# Nanobody mutations against a DUF7426 family protein

The surface this nanobody covers is a group of helices and connecting loops on a DUF7426 family protein from *Brachybacterium massiliense*.

Target sequence, possibly one domain of the protein: MKDLSAFAADTLDINLGRGRKVSIDPPSAADGAKLAALVTLGAAVATNDVNDGVNAIAQNLLKDLDTEGLHRLAVGDAYDTMLEQGWPGKDVETVCTYATYYWTFGEDTADQILESREKGPRGKLRRRGRN

Starting nanobody: QVQLQESGGGLVQAGGSLRLSCTVSGRLTSISAIGWFRQAAGKGREFVAAMSWSDGTTYHTDSVKGRFTISKDSAKNTMYLQMNSLKPEDTAVYYCAHLYVLFGELLEQVVANWGQGTQVTVSS

Backbone model:
């Protein structure tokens, strides 16, 4: 029997400070595929390269998702910890974004995505307003 | 599939105002947004403004900020685009669109469905 235990996936442990800590389990293969599709969609959006095919794939992925479903896709049962502890919505979104890129590409890419999101150009992305 | 029906387009003099309406039918989710794009003759469609359907967060392109306001009447499932201080450069076909918000960000290139468009013409 081949032993591959040293290569098994570990949890992603996140600390936002102020007592906000979570451990995120590796996604299932099915959820990992959906996360990869989300990242592919994000890349197409970032390069302004969303064609009809990409849009059709996005519709099938997104059409029945709500906020809870999207968060659980990204962080699994860690979402329950965030809700129970009353995390601010921004912190939930930060962790979900990071986890999505982490499981797809690993730590270095996920770090870079968060850093560029705070400072980098976003092309023709939306801007927030108040009404 | 979400259905989108626009109204309110027309001809208006520069400096004037116009309000577009988009009535939404079908099932929206908490990650849905409804927004407006416009397409001037010979140009591509460009994002104008959108609102998250669940929490009312609004998004505007820079060129319309301060002049255009997006709002919602939840009882009528209707989104409004109030356009003030109109300029000839605002002349375009305006489209209502079903969009998504993921992790706090609007995906303006991912459009689930479009309305049929309404012409706005701003004369000098």
């Amino acid at each position: 029997m081949k032993d591959l235990s040293a290569f098994a996936a570990d949890t992603l442990d996140i600390n936002l400070g102020r007592g906000r800590k979570v451990s995120i389990d590796p996604p299932s293969a099915a959820d990992g595929a959906k996360l990869a599709a989300l990242v592919t969609l994000g890349a197409a959006v970032a390069t302004n390269d969303v064609n009809d095919g990409v849009n059709a794939i996005a519709q099938n992925l997104l059409k029945d998702l709500d906020t809870e479903g999207l968060h659980r896709l990204a962080v699994g049962d860690a979402y329950d910890t965030m809700l129970e502890q009353g995390w601010p919505g921004k912190d939930v979104e930060t962790v979900c974004t990071y986890a999505t890129y982490y499981w797809t590409f690993g730590e270095d890419t996920a770090d870079q995505i968060l850093e560029s999101r705070e400072k980098g150009p976003r092309g023709k992305l939306r801007r927030r307003g108040r009404n | 599939q979400v259905q989108l029906q626009e109204s309110g387009g027309g001809l208006v003099q520069a400096g004037g105002s116009l309000r577009l309406s988009c009535t939404v039918s079908g099932r929206l989710t908490s990650i849905s947004a409804i927004g407006w794009f416009r397409q001037a003759a010979g140009k591509g469609r460009e994002f104008v403004a959108a609102m998250s359907w669940s929490d009312g967060t609004t998004y505007h392109t820079d060129s319309v900020k301060g002049r255009f306001t997006i709002s919602k009447d939840s009882a009528k499932n209707t989104m409004y685009l109030q356009m003030n201080s109109l300029k000839p450069e605002d002349t375009a076909v305006y489209y209502c669109a079903h969009l998504y918000v993921l992790f706090g960000e609007l995906l303006e290139q991912v459009v689930a469905n479009w309305g049929q468009g309404t012409q706005v013409t701003v004369s000098s």

All structures and changes in binding here are computed predictions, not measurements. Numbering runs sequentially along each chain, without an antibody scheme, and every mutation is in the binder.

## Trial 1: Thr29Val and Thr58Ala

This pair comes out far behind the starting design in the prediction and is dropped. In CDR1, Thr29 hydrogen bonds to the backbone of target Leu65, while Thr58 in CDR2 bonds to target Gly129. Losing the hydroxyls may matter, but the variant cannot be placed reliably, and neither mutation can be singled out.

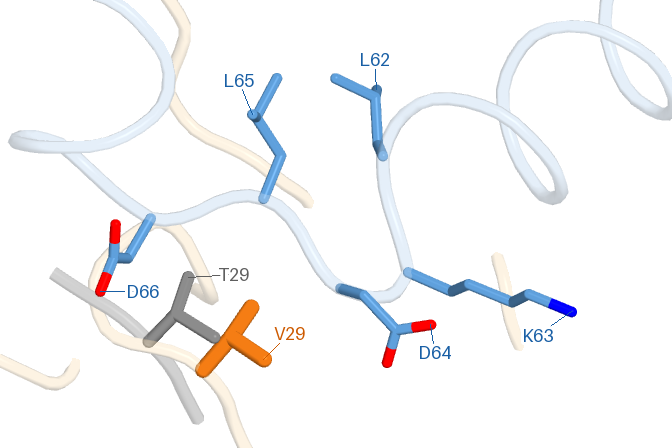
Thr29Val beside target Leu65 and Asp66, with the old side chain gray, the new one orange and target residues blue. Dashes in these pictures mark polar contacts in a single prediction; the text goes by what most predictions agree on, which may be fewer bonds.

## Trial 2: Leu102Val, Phe103Gln and Leu106Met

These CDR3 mutations are predicted to be harmless, but are not kept. Valine preserves the packing of Leu102 against target Leu62 and Leu70. Gln103 only grazes the target, whereas Phe103 rests against Leu70, His71, Cys96 and Thr97. Position 106 stays peripheral. New contact between binder Ile31 and target Leu70 may offset the losses.

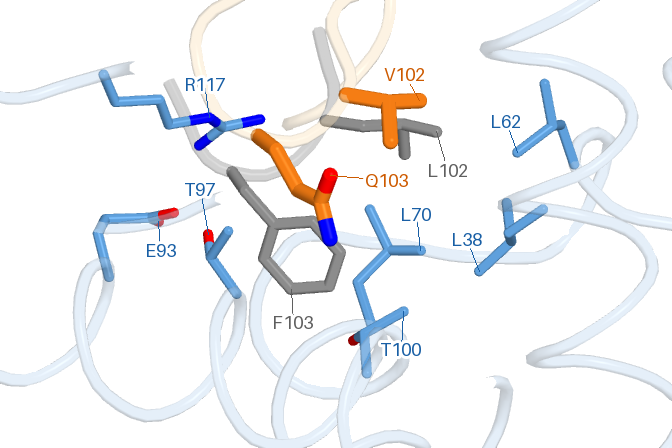
Phe103Gln and Leu102Val with target Leu62, Leu70 and Thr97.

## Trial 3: Thr58Asn

Predicted affinity is essentially unchanged, so threonine stays. Asn58 retains the backbone-to-backbone hydrogen bond with target Gly129, suggesting that the threonine hydroxyl is dispensable.

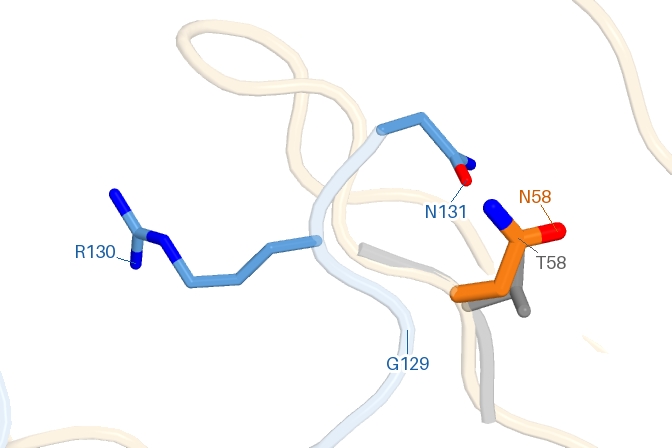
Thr58Asn near target Gly129, Arg130 and Asn131.

## Trial 4: Gly56Asp and Leu106Phe

The pair draws level in silico and is not adopted. Gly56 in CDR2 and Leu106 in CDR3 merely brush the target's C-terminal stretch, and neither replacement makes lasting contact, which probably explains the indifference.

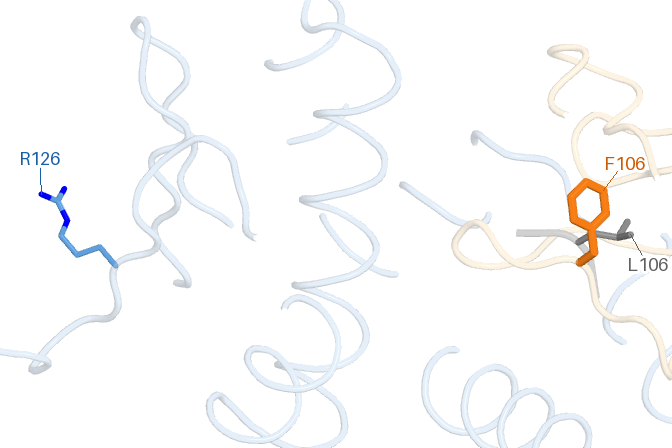
Leu106Phe with target Arg126.

## Trial 5: Ile31Thr, Gln109Asn and Ala112Gly

The modelled interface deteriorates sharply, and the set is discarded. Ile31 in CDR1 lies against target Leu65 and Asp66. In CDR3, Gln109 hydrogen bonds to the backbone of target Val45, and Ala112 skims target Gln59. Smaller side chains might fall short of these partners, though no dependable pose is available to check.

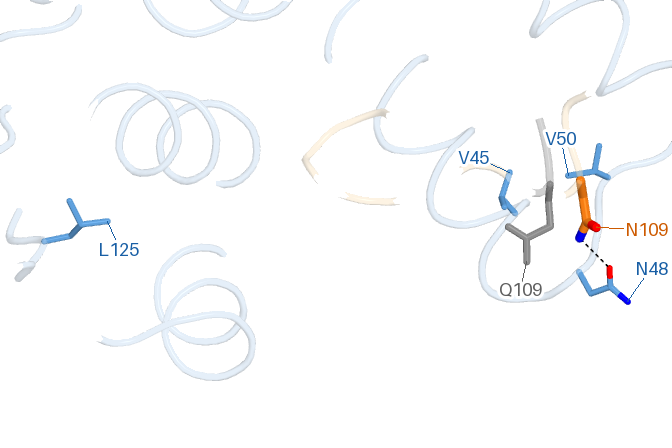
Gln109Asn among target Val45, Asn48 and Val50.

## Trial 6: Ala112Tyr

Predicted affinity is lower, so alanine stays. The tyrosine presses against target Gln59, but binder Tyr100 loses its hydrogen bond to that residue, and binder Gln109 loses its bond to target Val45. The bulky ring may gain its contact by displacing the rest of CDR3.

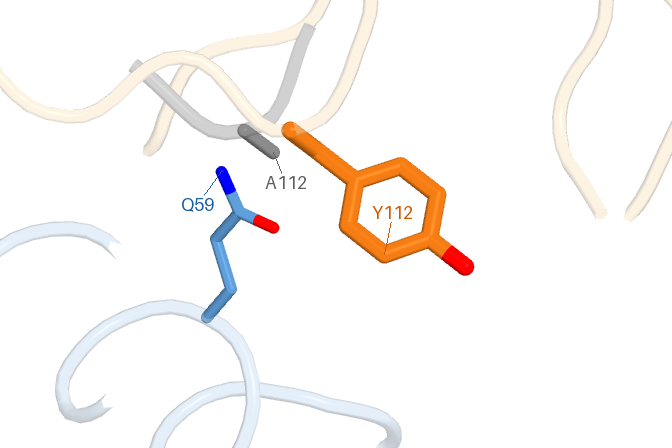
Ala112Tyr beside target Gln59.

## Trial 7: Val110Ile

This mutation comes out ahead in the prediction, giving a new best design so far. Val110 in CDR3 contacts target Leu41, while isoleucine also reaches Val45, Val50 and Ala58. Its extra carbon appears to fill a hydrophobic space well enough to outweigh the loss of hydrogen bonds from binder Tyr100 to target Gln59 and from binder Val111 to target Asn55.

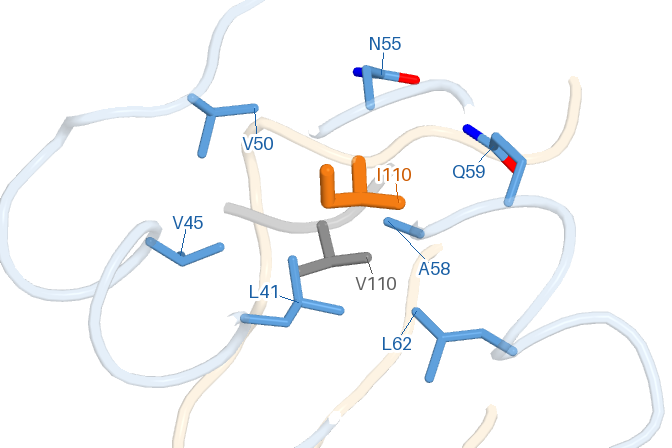
Val110Ile among target Leu41, Val45, Val50 and Ala58.

## Trial 8: Asp55Arg, Phe103Ile and Glu108Asp

The combination underperforms heavily in silico and is dropped. Asp55 in CDR2 has no stable partner, but Phe103 sits against target Leu70 and Thr100, and Glu108 in CDR3 forms a salt bridge with target Arg128. The variant's placement is uncertain, leaving the cause unresolved, especially as trial 2 tolerates losing the Phe103 ring.

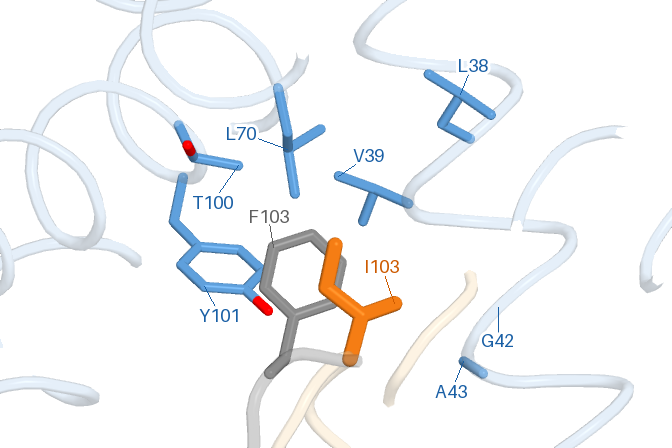
Phe103Ile with target Leu38, Val39, Leu70 and Thr100.

## Trial 9: Gln109Asp and Ile110Val

Together these are predicted to be harmful, so Gln109 and Ile110 remain. Aspartate keeps contact with target Val50 but gives up Val45 and a hydrogen bond to Asn48. Valine holds only Ala58 of the target's hydrophobic cluster. Undoing trial 7 plausibly explains some of the decline, and the aspartate's share is unknown.

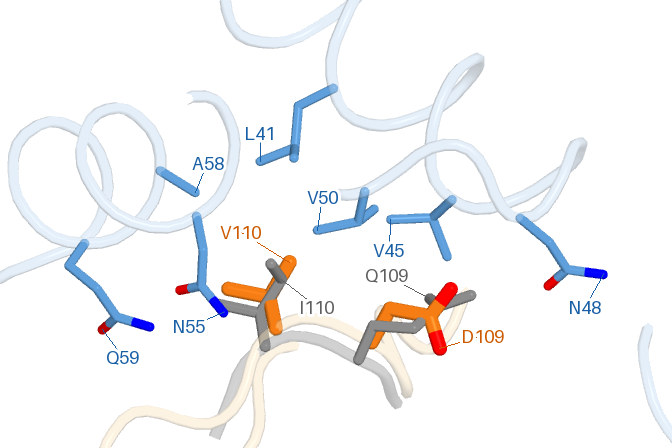
Ile110Val and Gln109Asp with target Val45, Asn48, Val50 and Ala58.

## Trial 10: Ser30Asp and Glu105Gln

The modelled interface improves, and both mutations are carried forward. Asp30 in CDR1 keeps the serine's hydrogen bonds to target Thr67 and adds packing there. In CDR3, Glu105 has no consistent contact, while Gln105 lightly touches target Gly42, Val45 and Ala46. A neutral amide may suit that nonpolar patch better than a charge, but either mutation could supply the gain.

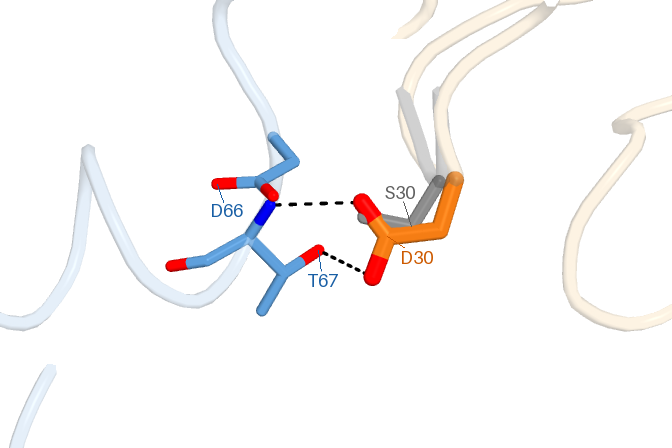
Ser30Asp beside target Asp66 and Thr67.

## Trial 11: Asp30Asn, Ile31Tyr and Leu107His

Predicted affinity is much lower, and the set is rejected. Asp30 and Ile31 normally hold the target from Leu65 to Thr67, while Leu107 in CDR3 covers target Leu41 and Val45. Tyrosine could crowd the first patch and histidine could be too polar for the second, but without a credible pose these remain guesses.

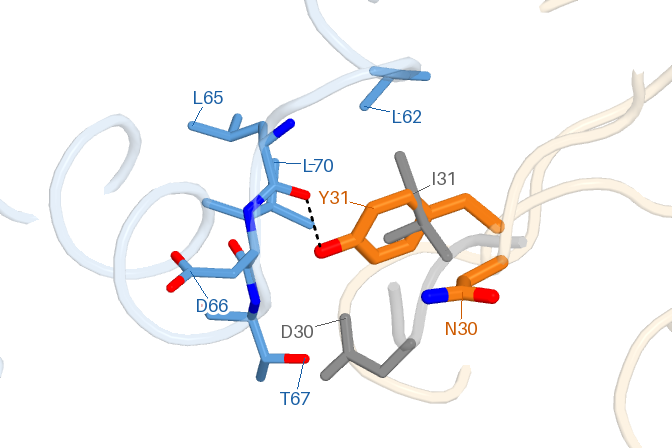
Ile31Tyr and Asp30Asn near target Leu65, Asp66 and Thr67.

## Trial 12: Tyr100Ser, Phe103Gln and Val111Phe

This CDR3 variant falls far behind in the prediction and is set aside. Beforehand, Tyr100 leans on target Leu62, Phe103 meets target Leu38, Val39, Leu70 and Thr100, and the Val111 backbone bonds to target Gln59. Afterwards, no clear binding mode emerges. Removing both rings may cost too much hydrophobic contact, or Phe111 may not fit.

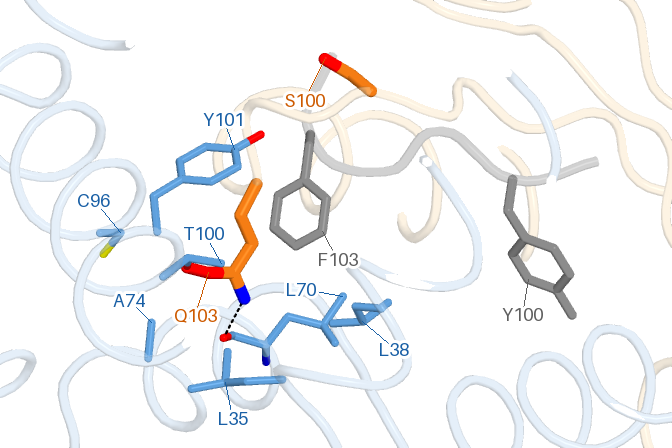
Phe103Gln and Tyr100Ser with target Leu38, Leu70 and Thr100.

## Trial 13: Tyr100His, Leu107Phe and Glu108Asp

This set outperforms the best design so far in silico and replaces it. His100 preserves contact with target Leu62. Phe107 keeps target Leu41 and Val45 and adds Gly42, whose lack of a side chain may let a ring lie close to the helix. Asp108 loses the glutamate's faint contact with target Val45.

Nearby, binder Phe103 trades target Leu70 and Thr100 for Gly42, and binder Gln105 settles onto target Ala46. Better coverage of this helix is a plausible explanation, although no mutation is tested alone.

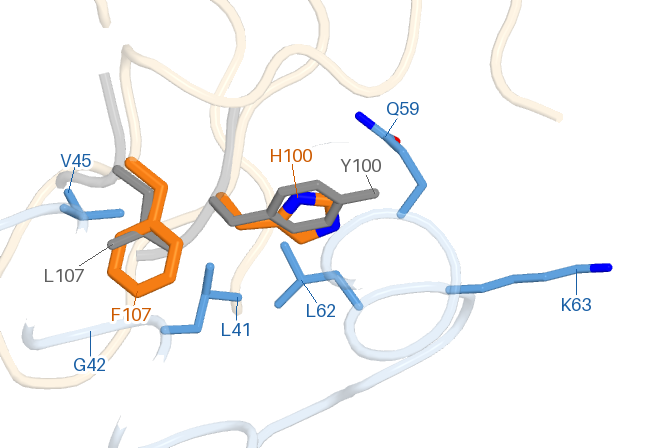
Leu107Phe and Tyr100His with target Leu41, Gly42, Val45 and Leu62.

## Trial 14: Leu102Asp, Phe103Leu and Gln109Glu

These mutations are predicted to be very harmful and are not kept. Leu102 sits loosely among target leucines, Phe103 covers target Leu38, Val39 and Gly42, and Gln109 bonds to the backbone of target Val45. The variant has no trustworthy pose, but charge is a reasonable suspect: aspartate is costly to bury, and glutamate lacks glutamine's hydrogen bond donor.

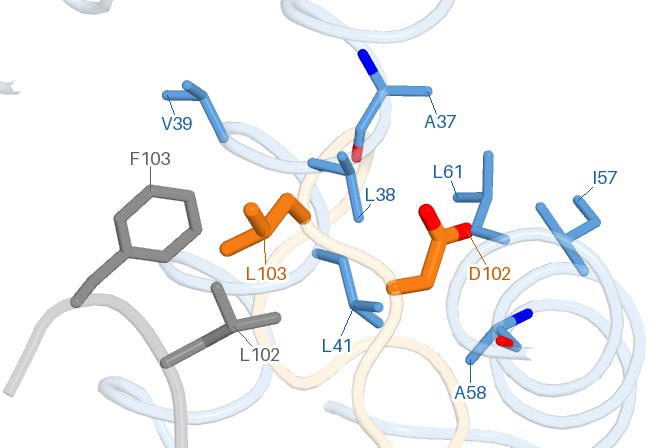
Phe103Leu and Leu102Asp, laid onto the earlier design's pose, near target Leu38, Val39 and Leu41.

## Trial 15: Arg27Gly, Thr29Gln and Leu102Phe

The modelled interface deteriorates greatly, so the set is dropped. Position 27 in CDR1 makes no steady contact either way. Gln29 bonds to the backbones of target Leu62 and Leu65 but loses the threonine's packing from Asp64 to Asp66. Phe102 engages target Leu38, Leu62 and Leu70 more closely, while binder Phe103 and Gln105 lose target Gly42 and Ala46, respectively. The larger residue may push CDR3 out of position, though the CDR1 mutations could matter as much.

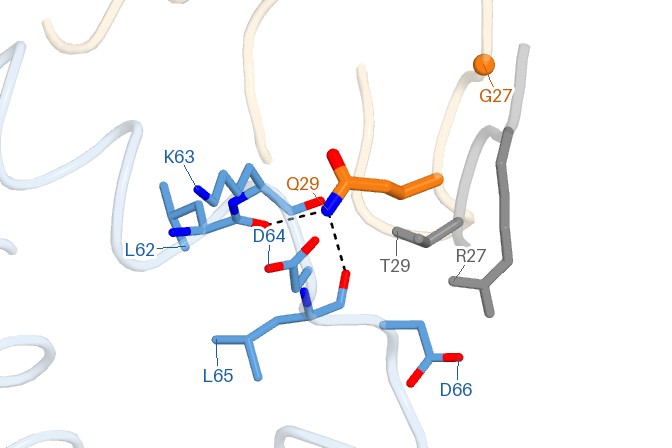
Thr29Gln and Arg27Gly with target Leu62, Asp64, Leu65 and Asp66.

## The resulting design

The overall best comes from trial 13 and carries Ser30Asp, Tyr100His, Glu105Gln, Leu107Phe, Glu108Asp and Val110Ile. It comes out far ahead of the start in the prediction, with a confidently modelled interface.

Final sequence: QVQLQESGGGLVQAGGSLRLSCTVSGRLTDISAIGWFRQAAGKGREFVAAMSWSDGTTYHTDSVKGRFTISKDSAKNTMYLQMNSLKPEDTAVYYCAHLHVLFGQLFDQIVANWGQGTQVTVSS

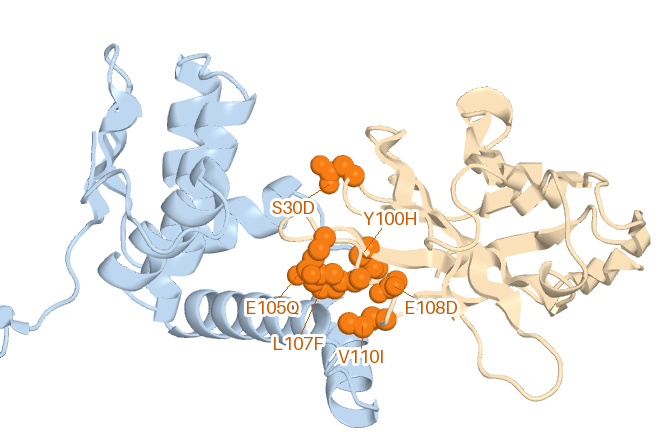
The whole final complex, with the target pale blue, the binder pale orange and side chains that differ from the start as orange spheres.

## What this target wants from a binder

The predictions favor hydrophobic CDR3 coverage of the target helix from Leu38 to Ala46. The clearest case is isoleucine over valine at binder position 110. Phenylalanines at 103 and 107, neutral glutamines at 105 and 109, and a ring at 100 against target Leu62 complete this face, though their evidence comes from combined mutations. In CDR1, the favored arrangement is Thr29, Asp30 and Ile31, which pack and hydrogen bond along target Asp64 to Thr67.

The predictions argue against a bulky residue at binder position 112. More tentatively, they disfavor acidic residues at 102 or 109 and replacements of Thr29 or Ile31. Extra bulk appears useful where it extends hydrophobic packing without pulling neighboring residues off the helix.